The target is a response regulator receiver protein from Chloroflexota, possibly a single domain of it. The site lies toward its C-terminus and spans helices, a strand and loops, including the tail. The binder is a nanobody, numbered sequentially rather than by an antibody scheme. All structures are computed, and every effect on binding comes from calculation rather than experiment.

Target sequence: MSRPKILIVDDNPVALSLMRDTLELEESYEVLTTSDPREVLQLCREQLPDLVLMDLQMPKMDGYEVTRRLKADARTRDIPVVALTASRLSVEDMGRAMEAGCAGYLQKPVPRSLLLEAVQRYLRRQTTR

Starting nanobody: QVQLVESGGGLVQAGGSLRLSCAASGFTYTIDIMAWYRQAPGKEREWVAAIQVILDTTKYADSVKGRFTISRDNAKNTVYLQMNSLKPEDTAVYYCYVNSGRNYWGQGTQVTVSA

Backbone model:
């Protein structure tokens, strides 16, 4: 079976490349990337990633709206979405991320060790029985 | 079934302290985030403090940094909000929030800070 799939959504190509390269060096993950928030819903429906890392502040379609749409669709709503946030968030921005259904948040720039730890922990989430 | 039971609200004079509690039970999935929001009359609900349970980190709204402390009891899935140096501007209904695959909200507890 395939490696866990991780989708990274960020319109900053340097940040995207760095996160992709970090995760790919582990050789444990299949990494998908996009800089176009309009592609995210279709990619999630078609590829069913196990985790989405989502930049909330993108032009054209904000990451809050994309997250709400993922959570409204039965095919994708169980995919955890972790927000990538700017260094300083207003009360409105953080609250909107949680209300949109984000399972967590990471402040950019995300250090390599934190990125690896977060991915492992969010992929290991389980139902409590 | 999911239950969020809030307590600790009330009336306090400015400069005083209150401690809110929210006991969370009935979840079938890992709890990802525990948080407190508040809503003052005529205003939109706003985030106050949150714990990212998976990573065990906290974050605060600027308006409460240094005055409020969020914490949790790992064994009991209970989240607390210690509110010190309270101001009349902190008057609001405070809501417990939990993310566990879905968003869950408490019914709210009133905090009133008199001048």
């Amino acid at each position: 079976m395939s490696r866990p799939k991780i989708l990274i959504v960020d319109d900053n190509p340097v940040a995207l490349s760095l996160m992709r390269d970090t995760l790919e060096l582990e050789e444990s993950y299949e990494v998908l990337t996009t800089s176009d928030p309009r592609e995210v819903l279709q990619l999630c429906r078609e590829q069913l990633p196990d985790l989405v890392l989502m930049d909330l502040q993108m032009p054209k379609m904000d990451g809050y709206e994309v997250t709400r749409r993922l959570k409204a669709d039965a095919r994708t709503r169980d995919i955890p979405v972790v927000a990538l946030t700017a260094s300083r968030l207003s009360v409105e921005d953080m609250g909107r991320a949680m209300e949109a259904g984000c399972a967590g948040y990471l402040q950019k720039p995300v250090p390599r060790s934190l990125l690896l730890e977060a991915v492992q922990r969010y992929l290991r989430r389980q139902t409590t029985r | 079934q999911v239950q969020l039971v809030e307590s600790g609200g009330g009336l306090v004079q400015a400069g005083g302290s209150l401690r809110l509690s929210c006991a969370a039970s009935g979840f079938t999935y890992t709890i990802d985030i525990m948080a407190w929001y508040r809503q003052a009359p005529g205003k939109e609900r706003e985030w106050v403090a949150a714990i990212q349970v998976i990573l065990d980190t906290t974050k605060y709204a600027d308006s409460v940094k240094g005055r409020f402390t969020i914490s949790r009891d790992n064994a009991k899935n209970t989240v607390y909000l210690q509110m010190n140096s309270l101001k009349p501007e902190d008057t609001a209904v405070y809501y417990c929030y939990v993310n566990s695959g879905r968003n869950y909200w408490g019914q709210g507890t009133q905090v009133t800070v008199s001048a």

Each candidate carries a substitution in the binder and is compared with the incumbent, the best design up to that point.

The first candidate is p.Gln52Ala. In CDR2, Gln52 lies against target Gly104 and Tyr105 and hydrogen-bonds to the Tyr105 backbone and to Tyr122. Predicted binding after the substitution is sharply reduced. No reliable pose emerges, plausibly because alanine has neither the reach nor the amide to engage the strand.

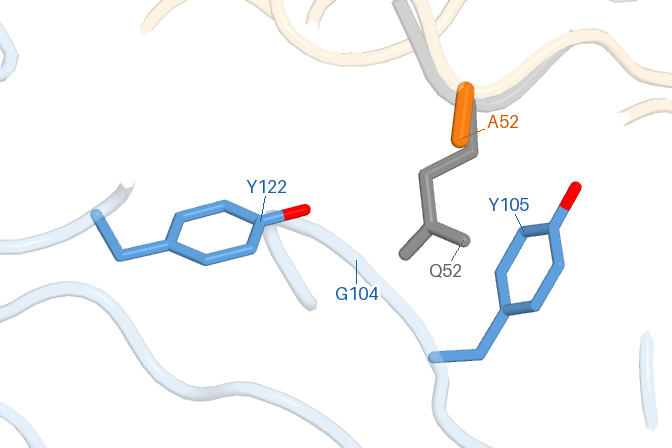
Binder p.Gln52Ala laid onto the earlier pose near target Gly104, Tyr105 and Tyr122, with the old side chain gray, the new one orange and target residues blue. Dashes in these pictures mark polar contacts in a single prediction; a bond that most other predictions lack is treated as absent in the text.

p.Gln52Val replaces the same hydrogen-bonding glutamine with a branched hydrocarbon. Modelled binding falls far below the incumbent's. The pose is again uncertain, suggesting that nonpolar bulk cannot stand in for the amide.

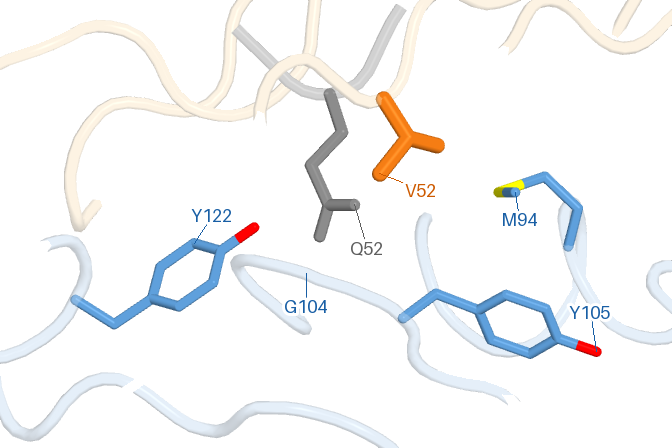
Binder p.Gln52Val with target Met94, Gly104, Tyr105 and Tyr122.

p.Gly101Arg adds a long cationic side chain in CDR3, where the glycine only grazes target Arg125. This is a predicted gain for binding and becomes the incumbent. Arg101 forms a salt bridge with target Asp78, which probably outweighs its proximity to the like-charged Arg125. Elsewhere, binder Tyr29 leaves target Thr127, and binder Asn99 loses its hydrogen bond to the target Cys102 backbone.

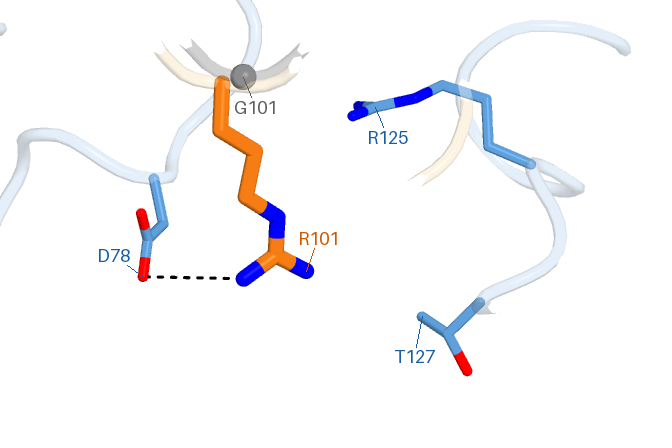
Binder p.Gly101Arg with target Asp78, Arg125 and Thr127.

p.Leu55Val shortens a CDR2 residue that rests on target Ala118 and Tyr122. Binding is predicted to be worse. Valine keeps only the Ala118 contact and may fill this helical surface less well.

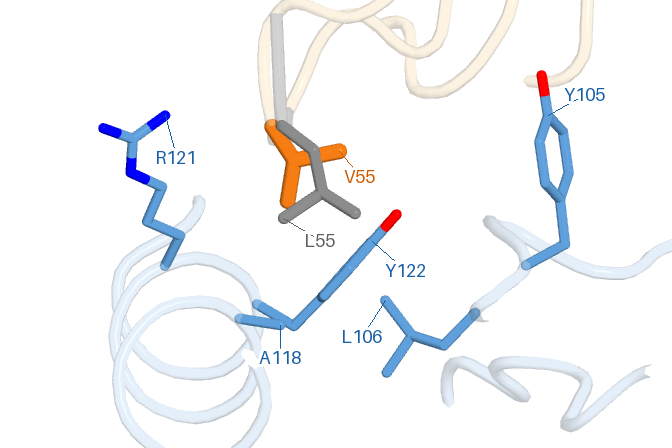
Binder p.Leu55Val with target Tyr105, Leu106, Ala118, Arg121 and Tyr122.

p.Ile54Arg alters the neighboring residue, which contacts target Arg121, Tyr122 and Arg125 and hydrogen-bonds to Arg121 through its backbone. Computed binding is greatly reduced. The complex cannot be placed with confidence; a positive charge beside two target arginines is a likely cause.

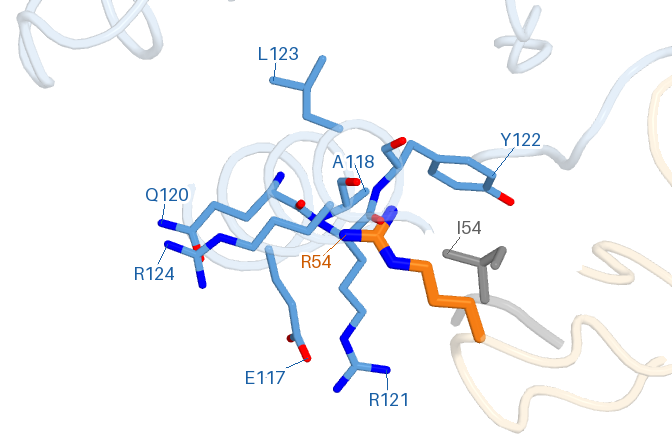
Binder p.Ile54Arg laid onto the earlier pose, with target Glu117, Ala118 and Gln120 through Arg124.

p.Asp32Glu lengthens a CDR1 acid that touches target Ala103 and forms a salt bridge with Arg125. Predicted binding is down against the incumbent. Glutamate keeps both interactions and also lies against Arg125, so the contacts do not explain the decline.

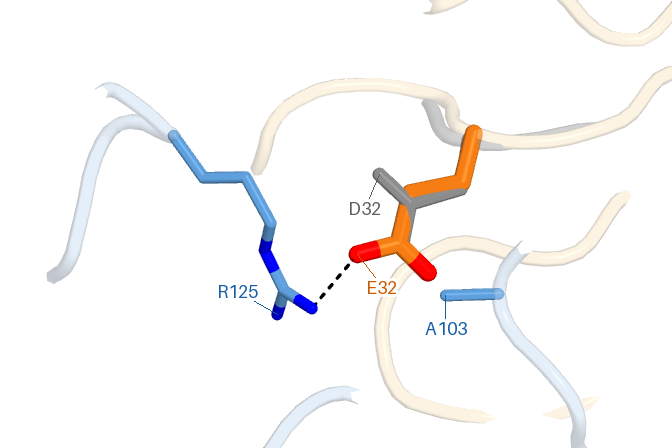
Binder p.Asp32Glu with target Ala103 and Arg125.

p.Tyr29Phe removes the hydroxyl from a CDR1 residue that now just brushes target Thr128. The change is roughly binding-neutral in the model and is not kept. Phenylalanine only skims target Gln126 through Thr128, suggesting that the hydroxyl matters little. Binder Arg102 gains a salt bridge with target Asp78, while binder Ala35 leaves target Met98.

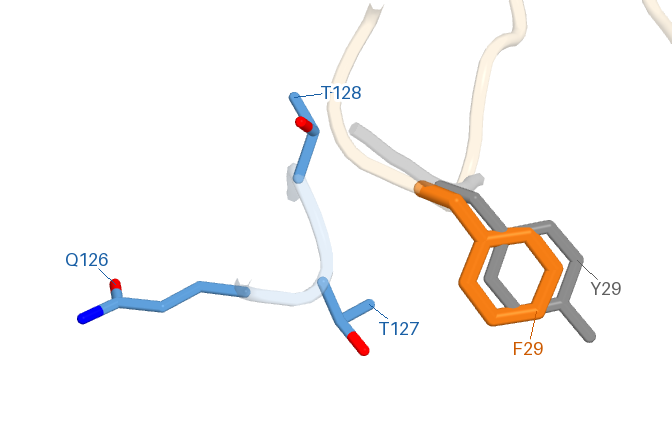
Binder p.Tyr29Phe with target Gln126, Thr127 and Thr128.

p.Tyr97Gln replaces a CDR3 aromatic that lies against target Met98 and hydrogen-bonds to its backbone. The prediction is for worse binding. Glutamine hardly reaches Met98, so it probably supplies neither the ring's packing nor the hydroxyl's bond.

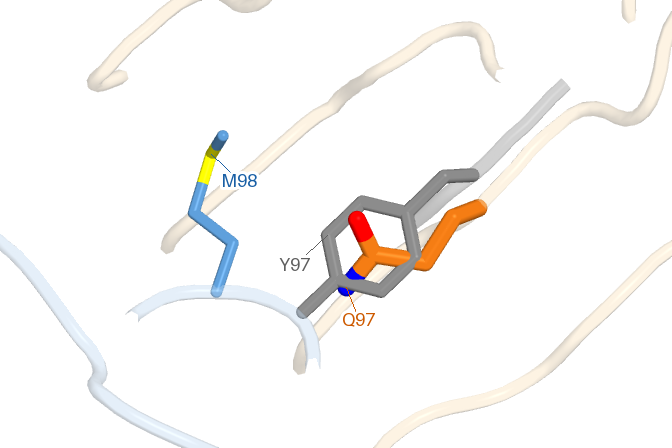
Binder p.Tyr97Gln with target Met98.

p.Asn103Asp puts a charge on a CDR3 residue that hydrogen-bonds to the backbone of target Met98 and Glu99. Modelled binding is reduced. Aspartate holds no stable contact, binder Tyr37 loses its bond to the target Gly95 backbone, and binder Trp105 leaves target Glu99. A carboxylate is probably repelled by Glu99 and the nearby carbonyls.

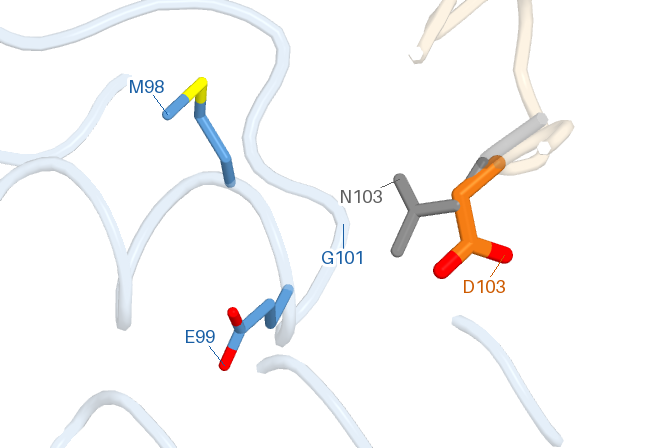
Binder p.Asn103Asp with target Met98, Glu99 and Gly101.

p.Tyr97Leu puts an aliphatic side chain in place of the tyrosine that touches and hydrogen-bonds to target Met98. Computed binding is about flat, and the incumbent stays. Leucine keeps the packing without the bond. New hydrogen bonds, from binder Tyr37 to the target Glu99 backbone and from the binder Arg101 backbone to target Lys71, may compensate, although binder Tyr37 and Leu55 lose contact with target Met98 and Tyr122, respectively.

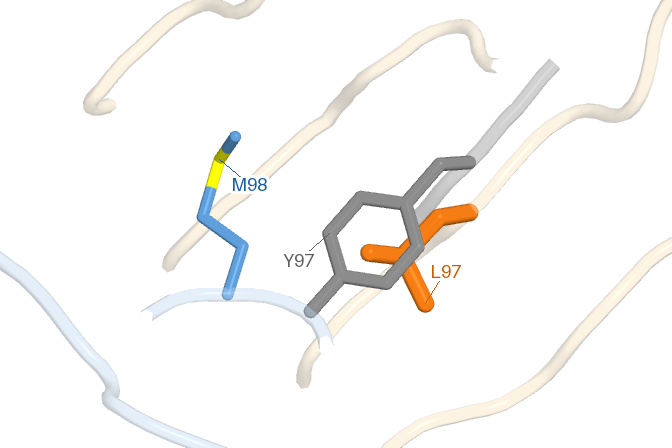
Binder p.Tyr97Leu with target Met98.

p.Lys59Asp reverses the charge of a CDR2 residue lying against target Tyr105. It is a predicted gain and is carried forward. Aspartate hydrogen-bonds to Tyr105 and also touches target Met94; a short acceptor seems to suit the tyrosine better than a long amine. Binder Arg102 also pairs with target Asp78, though that bridge brought no net gain with p.Tyr29Phe.

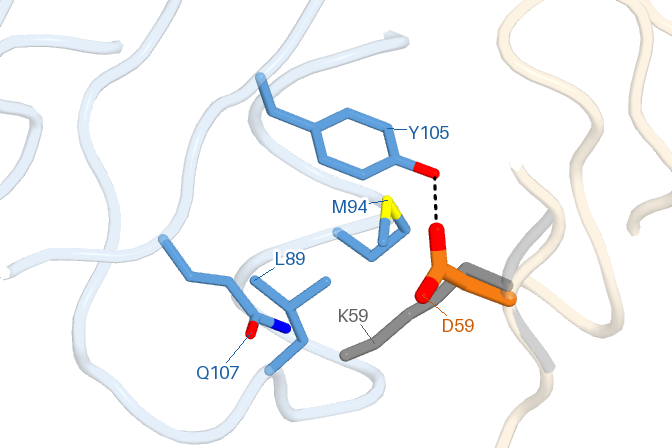
Binder p.Lys59Asp with target Leu89, Met94, Tyr105 and Gln107.

p.Asn103Thr shortens the residue bonded to the backbone of target Met98 and Glu99. The model indicates little change, and the candidate is set aside. Threonine gives up both bonds and only grazes target Met98 and Gly101, while binder Asn99 regains its bond to the target Cys102 backbone. The asparagine's bonds thus appear dispensable.

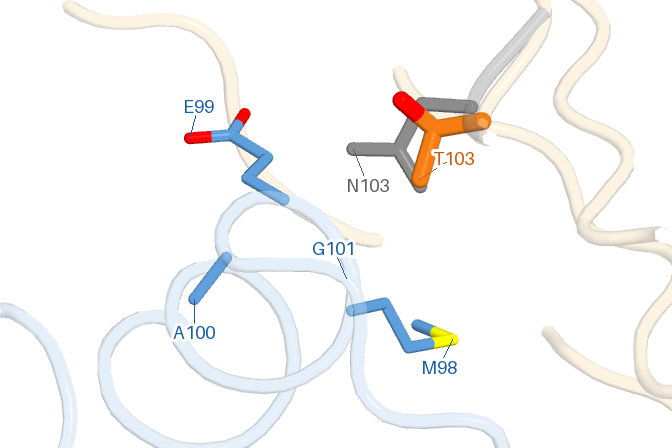
Binder p.Asn103Thr with target Met98, Glu99, Ala100 and Gly101.

p.Leu55Val is next tested in the incumbent carrying Asp59, where the leucine still rests on target Ala118 and Tyr122. Predicted binding is again reduced. This time valine touches both residues, so loss of Tyr122 cannot be the whole explanation; the closeness of the fit may matter more.

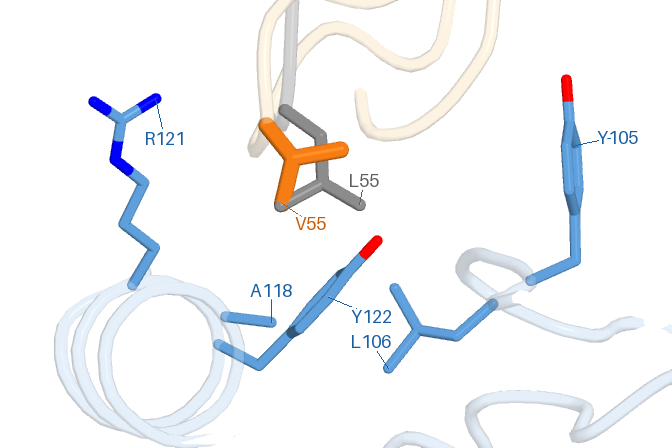
Binder p.Leu55Val in the Asp59 background, with target Tyr105, Leu106, Ala118, Arg121 and Tyr122.

p.Asn103Ile places a hydrophobic side chain where asparagine bonds to the target Met98 and Glu99 backbone. Modelled binding is up, making this the incumbent. Isoleucine sits against target Glu99 and Gly101, and binder Asn99 recovers its bond to target Cys102. Because threonine restores that bond without benefit, the added nonpolar packing is the likelier cause.

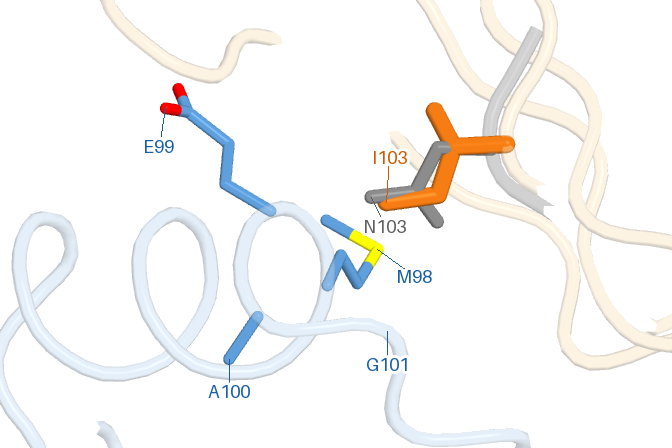
Binder p.Asn103Ile with target Met98, Glu99, Ala100 and Gly101.

p.Arg102Lys exchanges cations at a CDR3 position that lies against target Arg77 and forms a salt bridge with Asp78. It is about neutral for predicted binding and is not adopted. Lysine makes no lasting contact, so the arginine's attraction to Asp78 may be largely cancelled by repulsion from Arg77.

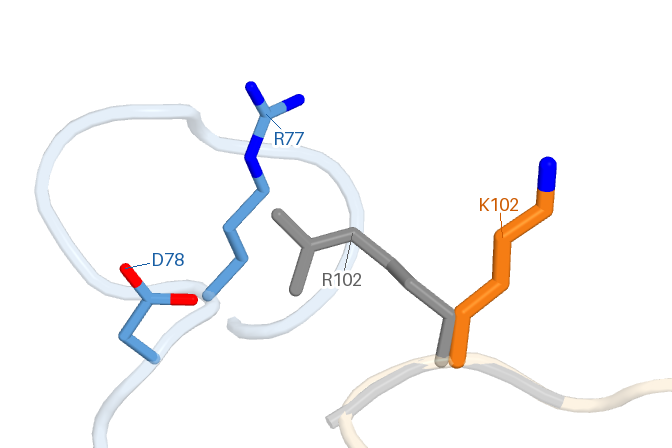
Binder p.Arg102Lys with target Arg77 and Asp78.

p.Leu55Phe enlarges the residue that contacts target Ala118 and Tyr122 and bonds to Arg121 through its backbone. Worse binding is predicted. The ring spreads onto target Leu106, Leu114, Glu117 and Arg121, but the backbone bond disappears and binder Ile54 leaves target Arg125. Together with valine, this suggests that the site suits leucine's size and shape.

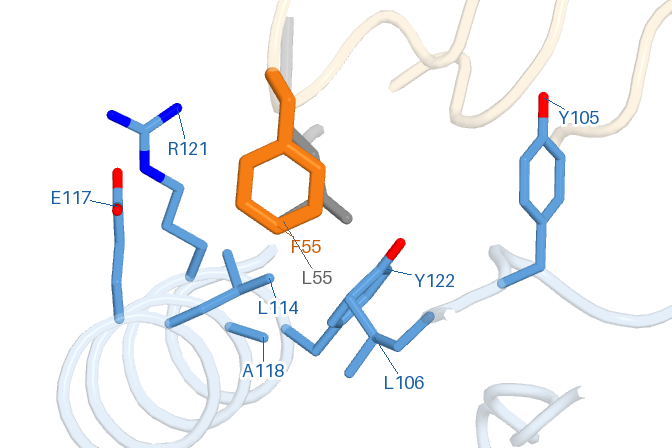
Binder p.Leu55Phe with target Tyr105, Leu106, Leu114, Glu117, Ala118, Arg121 and Tyr122.

p.Tyr97Leu returns in the incumbent carrying Asp59 and Ile103, whose tyrosine still touches and bonds to target Met98. Computed binding is reduced. Leucine now has no consistent target contact, even though binder Arg101 moves away from the like-charged target Arg125. Its earlier tolerance apparently depends on the surrounding residues.

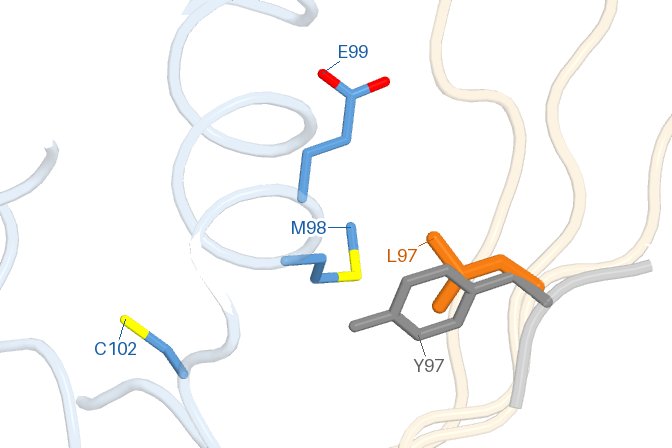
Binder p.Tyr97Leu with target Met98, Glu99 and Cys102.

The best design overall is p.Lys59Asp + p.Gly101Arg + p.Asn103Ile. Its predicted binding is far better than that of the starting nanobody, and its interface is modelled with confidence.

Final nanobody: QVQLVESGGGLVQAGGSLRLSCAASGFTYTIDIMAWYRQAPGKEREWVAAIQVILDTTDYADSVKGRFTISRDNAKNTVYLQMNSLKPEDTAVYYCYVNSRRIYWGQGTQVTVSA

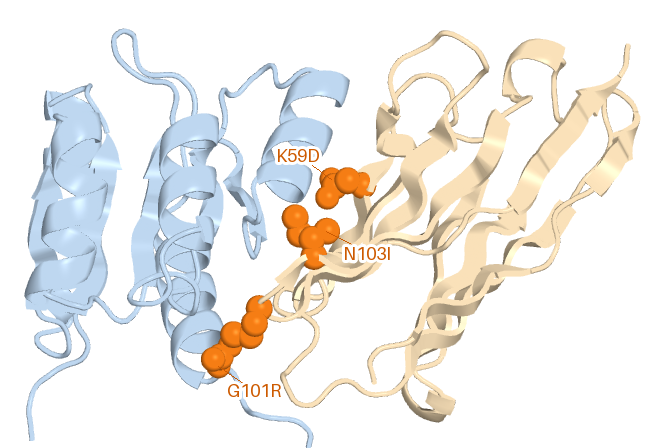
The final complex, with the target pale blue, the binder pale orange and the side chains that differ from the start as orange spheres.

Against this target, the predictions favor a binder that covers the helix around target Met98 with hydrophobic and aromatic side chains. Binder Ile33, Tyr37, Trp47 and Ala50 do so, though they are untested here, and tyrosine is the most dependable residue tried at binder position 97. Target Tyr105 favors polar partners: glutamine at binder position 52 for its backbone and aspartate at 59. The helix bearing target Ala118 and Tyr122 suits aliphatic residues, namely binder Ile54 and Leu55. Charges are best matched locally, with binder Asp32 facing target Arg125 and binder Arg101 reaching target Asp78, while binder position 103 favors isoleucine against target Glu99 and Gly101.

On the binder, positions 29 and 102 tolerate the conservative changes tried. The predictions disfavor small nonpolar residues at 52, arginine at 54, a smaller or larger side chain at 55, a longer acid at 32, loss of the ring at 97 and a negative charge at 103.